Engineer: The target is a DUF2147 domain-containing protein: MRLILSLTLTALWLSPTMALAADLSGTWQRSDGRERVTFAPCPDGVCGKLVWSKPDTKSKAHIGDTVFHDLKRETATSWKGYASNPDDGKTYPGTVTLDGGKLLTRECILGGRICRTEIWTRIN

The starting nanobody is: QVQLVETGGGLVQPGGSLRLSCTASGFTLGNYQMNWVRQAPGKGLEWLSGIERDDSDKYYADSVKGRFTISRDNAKNTLYLQMNSLQPDDTAVYFCAKVRGPYDGDDTGGFLKVYWGQGTQVTVSS

This is the structural model for those sequences.
């Protein structure tokens, strides 16, 4: 006799949120407190710019120098690209890794045979 | 004042041997990974060999494996490269190298810092 119009409130439930990739963006301070670098998107990936140096630090770097560039994500927590060193004017292959709330920057010469790792803590 | 001084280079005939020394001051050499590198005339730097902090691991480039031996004497704060069966294309300036580590105390700015010696010339000529 009467068709009951069933008002189906189909809430279009969005699928489970995509797993958030770890966020490199922000400002990080080196573990010895001497330098701060801000990572942000740039045309060729992610770039890191020097935003502060402790006044007595021995370096040829200037505030605003791009010191990491062309960083391209390799995993959820790692990027591969280049580091530019204002002190010698050279660019080196390098990686950036998020590990337990710390940032690890690794810069290498000679095909990855000689490397330095620095540890950074987020401050923004 | 980190300083590295290479010695032991010289003129040698093909097939000959030389032992290079790298004496360190301003740091304890045994606490660092250390490396030997060379630069042939008109060429870029070539990594040759590395030794880990505990001396348990030693690494060699394929071009020198079996002919060169890295070692160090921590009592003398000195790194060595024993070079045997030398060939003319081993002619180069040879350097030892140290890299700053993240917990080794303050240094210069936060970018890659490699300490090099002045180098020692090795010439292999018939």
């Amino acid at each position: 006799m009467r068709l009951i119009l069933s008002l189906t409130l189909t809430a279009l439930w969005l699928s489970p949120t995509m797993a958030l990739a770890a966020d490199l963006s922000g400002t990080w301070q080196r573990s010895d407190g001497r330098e701060r670098v801000t990572f942000a998107p740039c045309p060729d990936g992610v770039c890191g710019k020097l935003v502060w140096s402790k006044p007595d630090t021995k370096s040829k770097a200037h505030i605003g120098d791009t010191v990491f560039h062309d960083l391209k994500r390799e995993t959820a927590t790692s990027w591969k690209g280049y580091a530019s060193n204002p002190d010698d004017g050279k660019t080196y292959p390098g990686t950036v890794t998020l590990d337990g709330g710390k940032l690890l920057t690794r810069e290498c010469i000679l095909g990855g045979r000689i490397c330095r790792t620095e540890i950074w803590t987020r401050i923004n | 004042q980190v300083q590295l001084v290479e010695t032991g280079g010289g003129l040698v005939q093909p097939g000959g041997s030389l032992r290079l020394s790298c004496t360190a001051s301003g740091f304890t050499l045994g606490n660092y990974q250390m490396n030997w590198v060379r630069q042939a005339p008109g060429k870029g730097l070539e990594w040759l060999s590395g030794i880990e902090r505990d001396d348990s691991d030693k690494y060699y480039a394929d071009s020198v494996k079996g002919r060169f031996t890295i070692s160090r004497d921590n009592a003398k704060n000195t790194l060595y490269l024993q070079m045997n069966s030398l060939q003319p294309d081993d002619t180069a300036v040879y350097f030892c190298a140290k890299v700053r580590g993240p917990y080794d105390g303050d240094d210069t700015g936060g970018f890659l810092k490699v300490y090099w010696g002045q180098g020692t010339q090795v010439t292999v000529s018939s």

Where do they meet?

Analyst: Mostly along target strands and nearby loops. The binder's CDR3 lies against target N85, Y92, E107 and R116, while its framework covers the hydrophobic I109, L110 and I114. Numbering is sequential along each chain, not an antibody scheme. All structures and outcomes here are computed predictions, and real binding may differ.

Engineer: What happens in CDR3 with V to K at position 99, P to N at 102 and D to Q at 106?

Analyst: That design is a poorer predicted binder. Binder V99 rests against target I114 and R116, where lysine may bring unwelcome positive charge. The other two positions hardly touch the target, but without a reliable new pose, blame is uncertain.

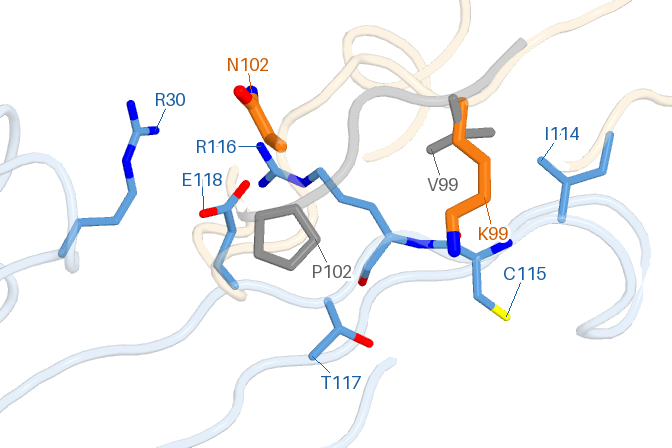
V to K at 99 and P to N at 102, overlaid on the parent's pose near target I114 and R116, with old side chains gray, new ones orange and target residues blue. Here and below, any dashes link polar atoms that lie close in one sampled model; the description keeps to bonds found in a majority of the models.

Engineer: And P to K at position 102, Y to L at 103 and F to V at 111?

Analyst: They are expected to reduce affinity. Binder Y103 contacts target I119, and F111 contacts target V67, N85 and P86. Smaller side chains may lose that packing, though their placement is unclear.

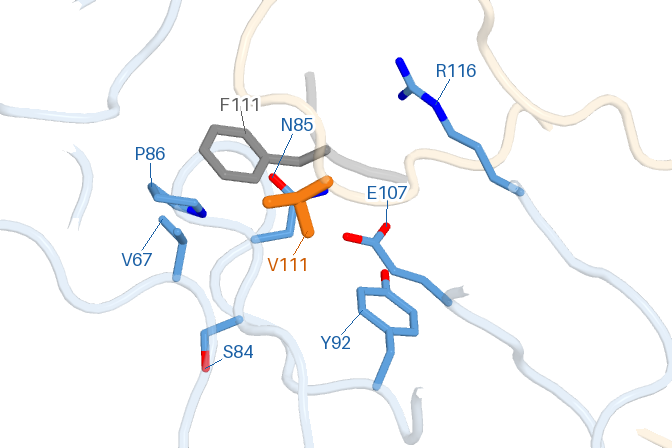
F to V at 111, near target V67, N85 and P86.

Engineer: What about P to N at position 102, G to E at 109 and L to I at 112?

Analyst: Predicted affinity falls. The binder's backbone hydrogen-bonds to target R30 at G109, and to N85 and E107 at L112. Added bulk or altered branching could disturb those bonds, but no dependable structure shows it.

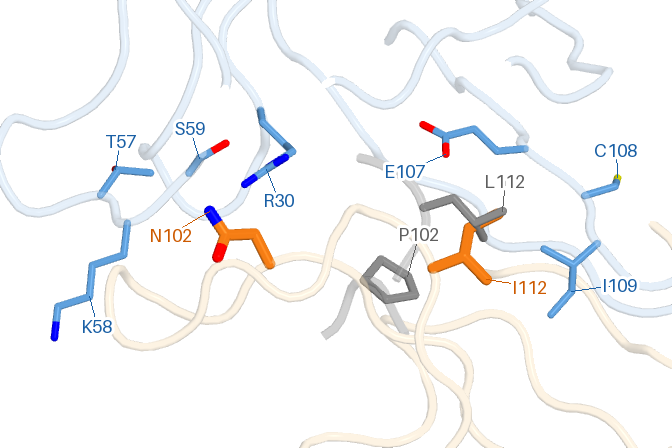
L to I at 112 and P to N at 102, with target R30 and E107.

Engineer: R to L at position 100, G to K at 110 and L to D at 112?

Analyst: This is a poorer predicted binder, with an uncertain pose. Leucine cannot keep binder R100's salt bridges to target D32 and E118, and aspartate probably fits badly where L112 meets target Y92 and the acidic E107.

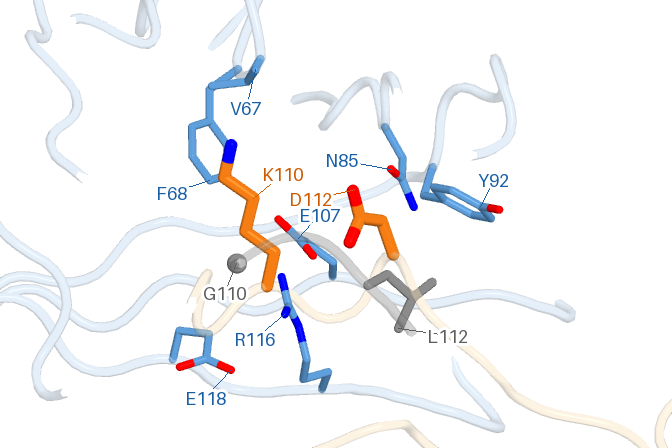
G to K at 110 and L to D at 112, overlaid on the parent's pose near target Y92 and E107.

Engineer: How about F to W at position 111, L to I at 112 and K to E at 113?

Analyst: Reduced affinity is expected. Binder K113 only grazes target R116, while F111 and L112 pack closely. Shape may matter as well as hydrophobicity, although the new contacts are unresolved.

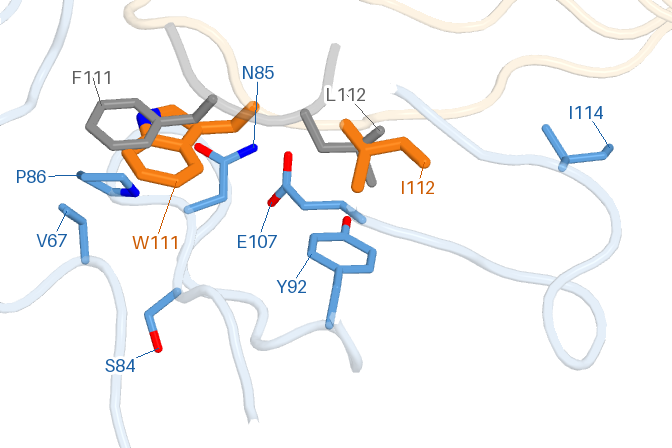
F to W at 111 and L to I at 112, near target N85 and Y92.

Engineer: A to V at position 97, at CDR3's base, with Y to K at 103?

Analyst: The pair gives a poorer predicted binder. Binder A97 scarcely reaches target I114. Losing Y103's ring against target I119 may be the cost, but the complex is too uncertain to tell.

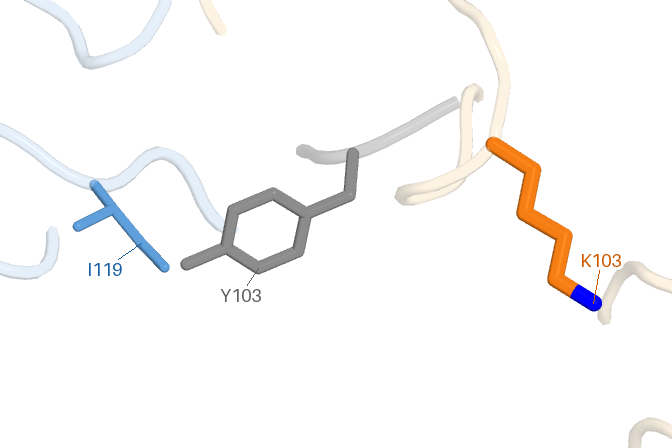
Y to K at 103, overlaid on the parent's pose beside target I119.

Engineer: G to S at position 109?

Analyst: This is a better predicted binder and becomes the parent, the design that further mutations build on. Binder S109 keeps the backbone bond to target R30, while neighbouring T108 gains packing against target R34 and a backbone bond to K58. Backbone bonds from binder G110 to target E35 and from L112 to target E107 disappear. Serine, less flexible than glycine, may favor a different loop shape.

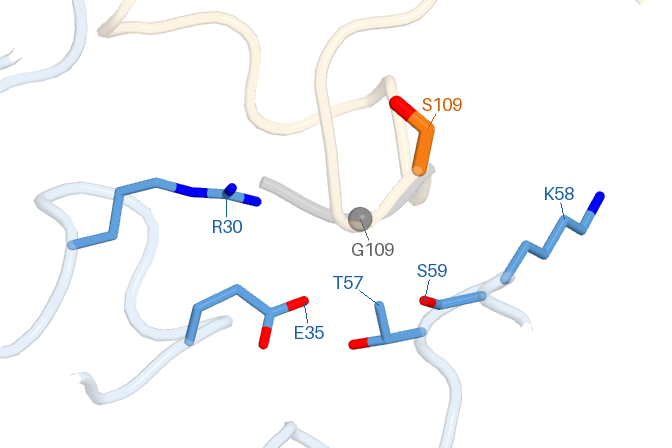
G to S at 109, near target R30 and K58.

Engineer: G to R at position 101, S to R at 109 and L to R at 112?

Analyst: They are expected to reduce affinity sharply, and no trustworthy pose emerges. Binder G101 makes little contact, but S109 meets target R30 and L112 meets target R116, so arginines could bring crowding and repulsion.

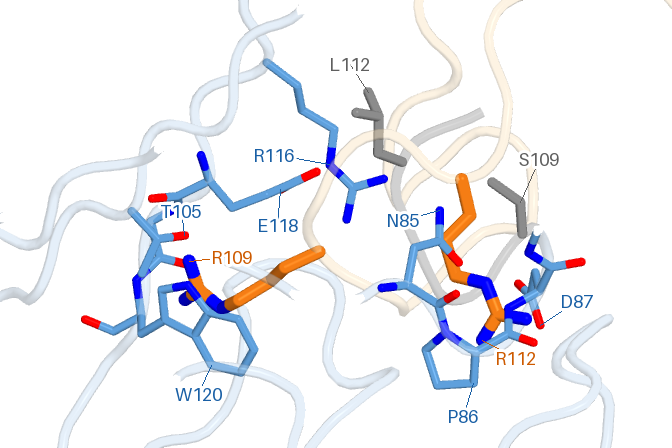
S to R at 109 and L to R at 112, overlaid on the parent's pose near target N85 and R116.

Engineer: D to G at position 107 and V to Y at 114, both in CDR3?

Analyst: That makes a far poorer predicted binder, with no clear placement. Binder D107 and V114 only brush target R34 and I109, respectively, so the contacts don't explain the loss.

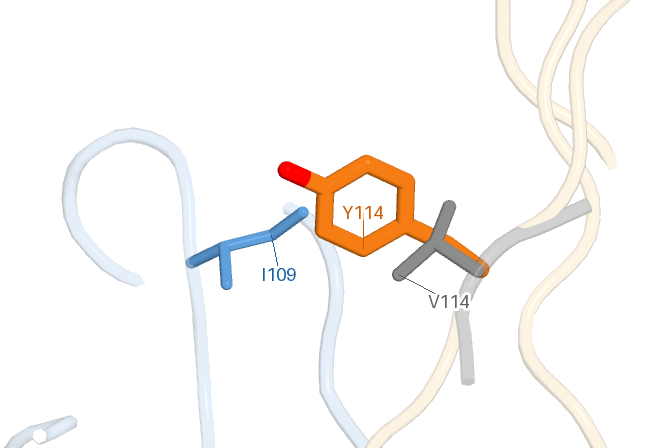
V to Y at 114, beside target I109.

Engineer: Q to R at position 33 in CDR1, with R to G at 100 and T to P at 108?

Analyst: Affinity is expected to drop. Binder Q33 hardly meets target C115. Glycine removes R100's salt bridges, and proline could disrupt T108's backbone bond to target K58, though the resulting geometry is unknown.

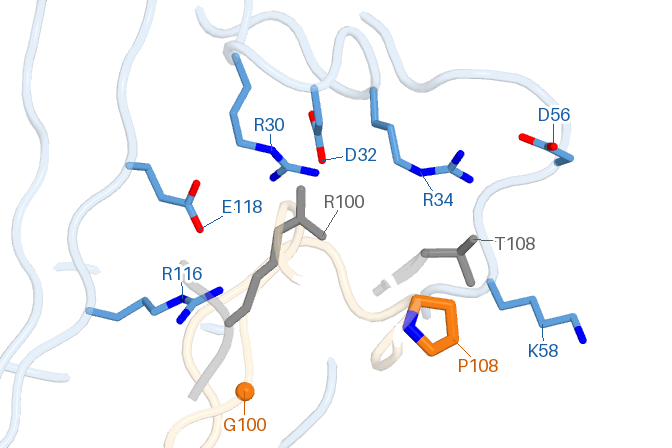
R to G at 100 and T to P at 108, near target D32, K58 and E118.

Engineer: T to D at position 108 and F to H at 111?

Analyst: Together they are expected to enhance affinity, and both carry forward. The pose shifts. Binder D108 trades threonine's contacts for a backbone bond to target R34 and a salt bridge to R116. Binder H111 still lies against target N85 and P86, loses L50, A61, V67 and the backbone bond to R116, and hydrogen-bonds to E107. Binder R100 loses its salt bridges but escapes target R30's like charge, and S109 gains a hydrogen bond to target D87. Polar partners may suit this charged patch, but neither mutation is isolated.

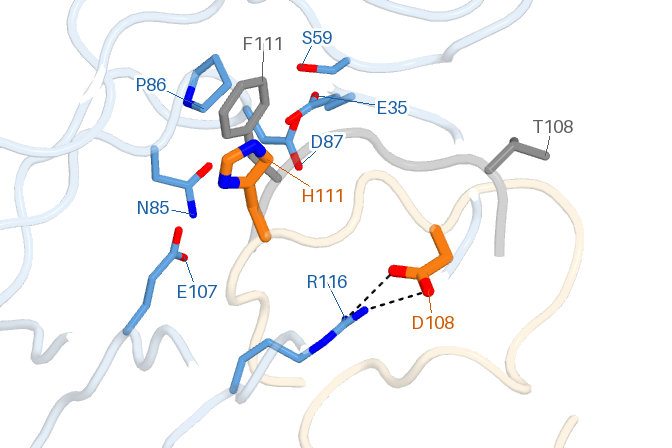
F to H at 111 and T to D at 108, near target E107 and R116.

Engineer: Q to R at position 33, G to P at 105 and D to T at 108?

Analyst: The result is a better predicted binder and the new parent. Binder T108 leans on target K58, and D107 takes over the salt bridge to target R116. Binder R33 just grazes target R113. P105, like the glycine before it, makes no steady contact but might stiffen CDR3. The credit can't be divided.

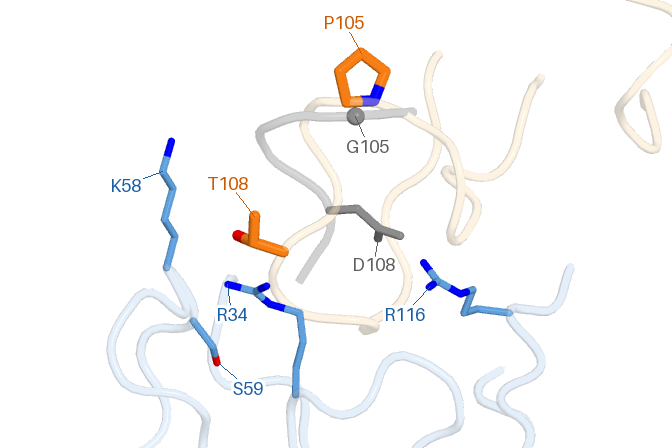
D to T at 108 and G to P at 105, with target K58 and R116.

Engineer: R to K at position 33?

Analyst: Predicted affinity is about unchanged, so the parent stays. Both side chains are positive, and both only skim target R113.

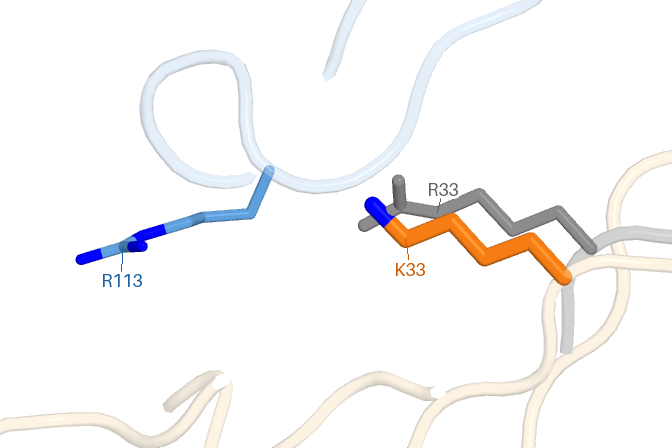
R to K at 33, beside target R113.

Engineer: V to Y at position 99 and T to K at 108?

Analyst: A large reduction in affinity is expected. Tyrosine may be too big for binder V99's place against target C115 and R116, and lysine may repel target K58. No reliable pose confirms either idea.

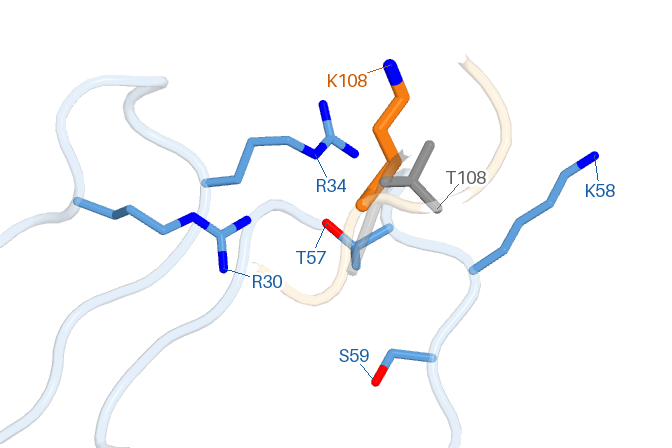
T to K at 108, near target R34 and K58.

Engineer: R to D at position 33, V to D at 99 and L to N at 112?

Analyst: This design is a far poorer predicted binder, and its arrangement is unresolved. Polar replacements probably sacrifice binder V99's packing and that of L112 against target Y92, E107, C108 and R116.

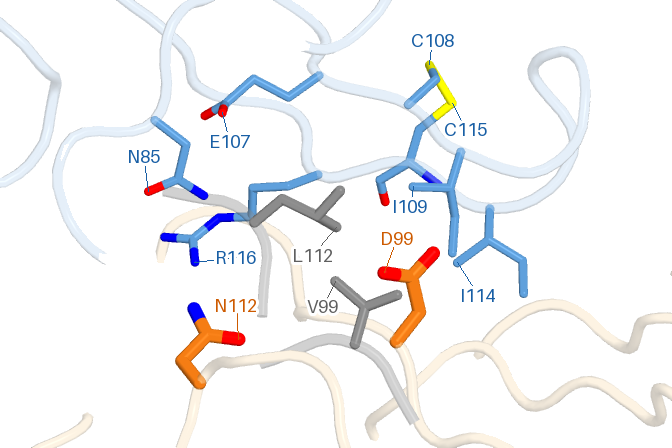
L to N at 112 and V to D at 99, overlaid on the parent's pose near target E107 and R116.

Engineer: D to T at position 107?

Analyst: That mutation alone is expected to reduce affinity greatly. Neutral threonine loses the salt bridge to target R116 and merely brushes R34. Binder R100 also loses a salt bridge that it makes to target D87 in the parent. These charge pairs appear to anchor the loop.

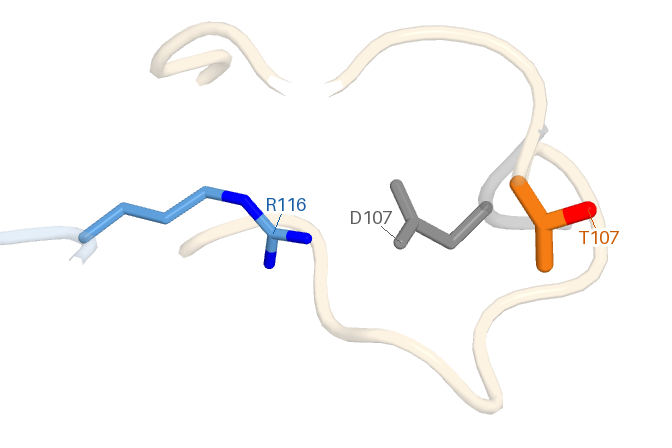
D to T at 107, beside target R116.

Engineer: Which design ranks highest overall?

Analyst: The current parent does: QVQLVETGGGLVQPGGSLRLSCTASGFTLGNYRMNWVRQAPGKGLEWLSGIERDDSDKYYADSVKGRFTISRDNAKNTLYLQMNSLQPDDTAVYFCAKVRGPYDPDDTSGHLKVYWGQGTQVTVSS

It differs from the start by R33, P105, S109 and H111. It is a far better predicted binder, with a moderately confident interface.

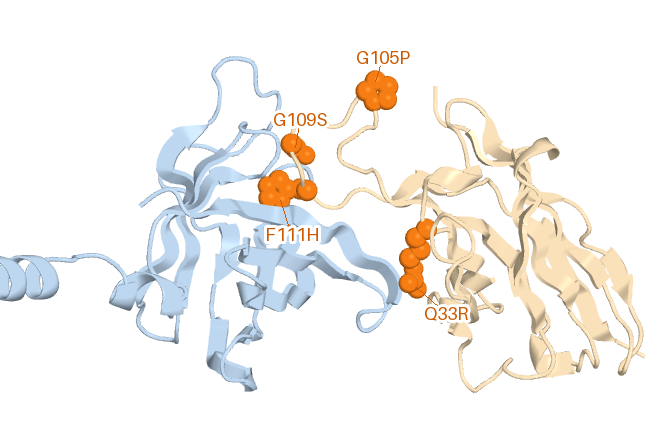
The final complex, with the target pale blue, the binder pale orange and side chains that differ from the start as orange spheres.

Engineer: What does this target want from a binder?

Analyst: The predictions favor a CDR3 that combines polar pairing with snug packing. That means an acid at binder position 107 for target R116, arginine at 100 and a small serine at 109 for target D87, and histidine at 111 for target E107. Valine at 99 and leucine at 112 supply hydrophobic packing around target R116. Binder N35, V37, W47 and W116 cover target I109, L110 and I114, though no design varies them.

The predictions disfavor removing the acid at 107, adding positive charge near target R30, K58 or R116, and putting polar or bulky residues at 99 or 112. Of these preferences, only those at 107 and 109 rest on single mutations; the others are inferred from combinations.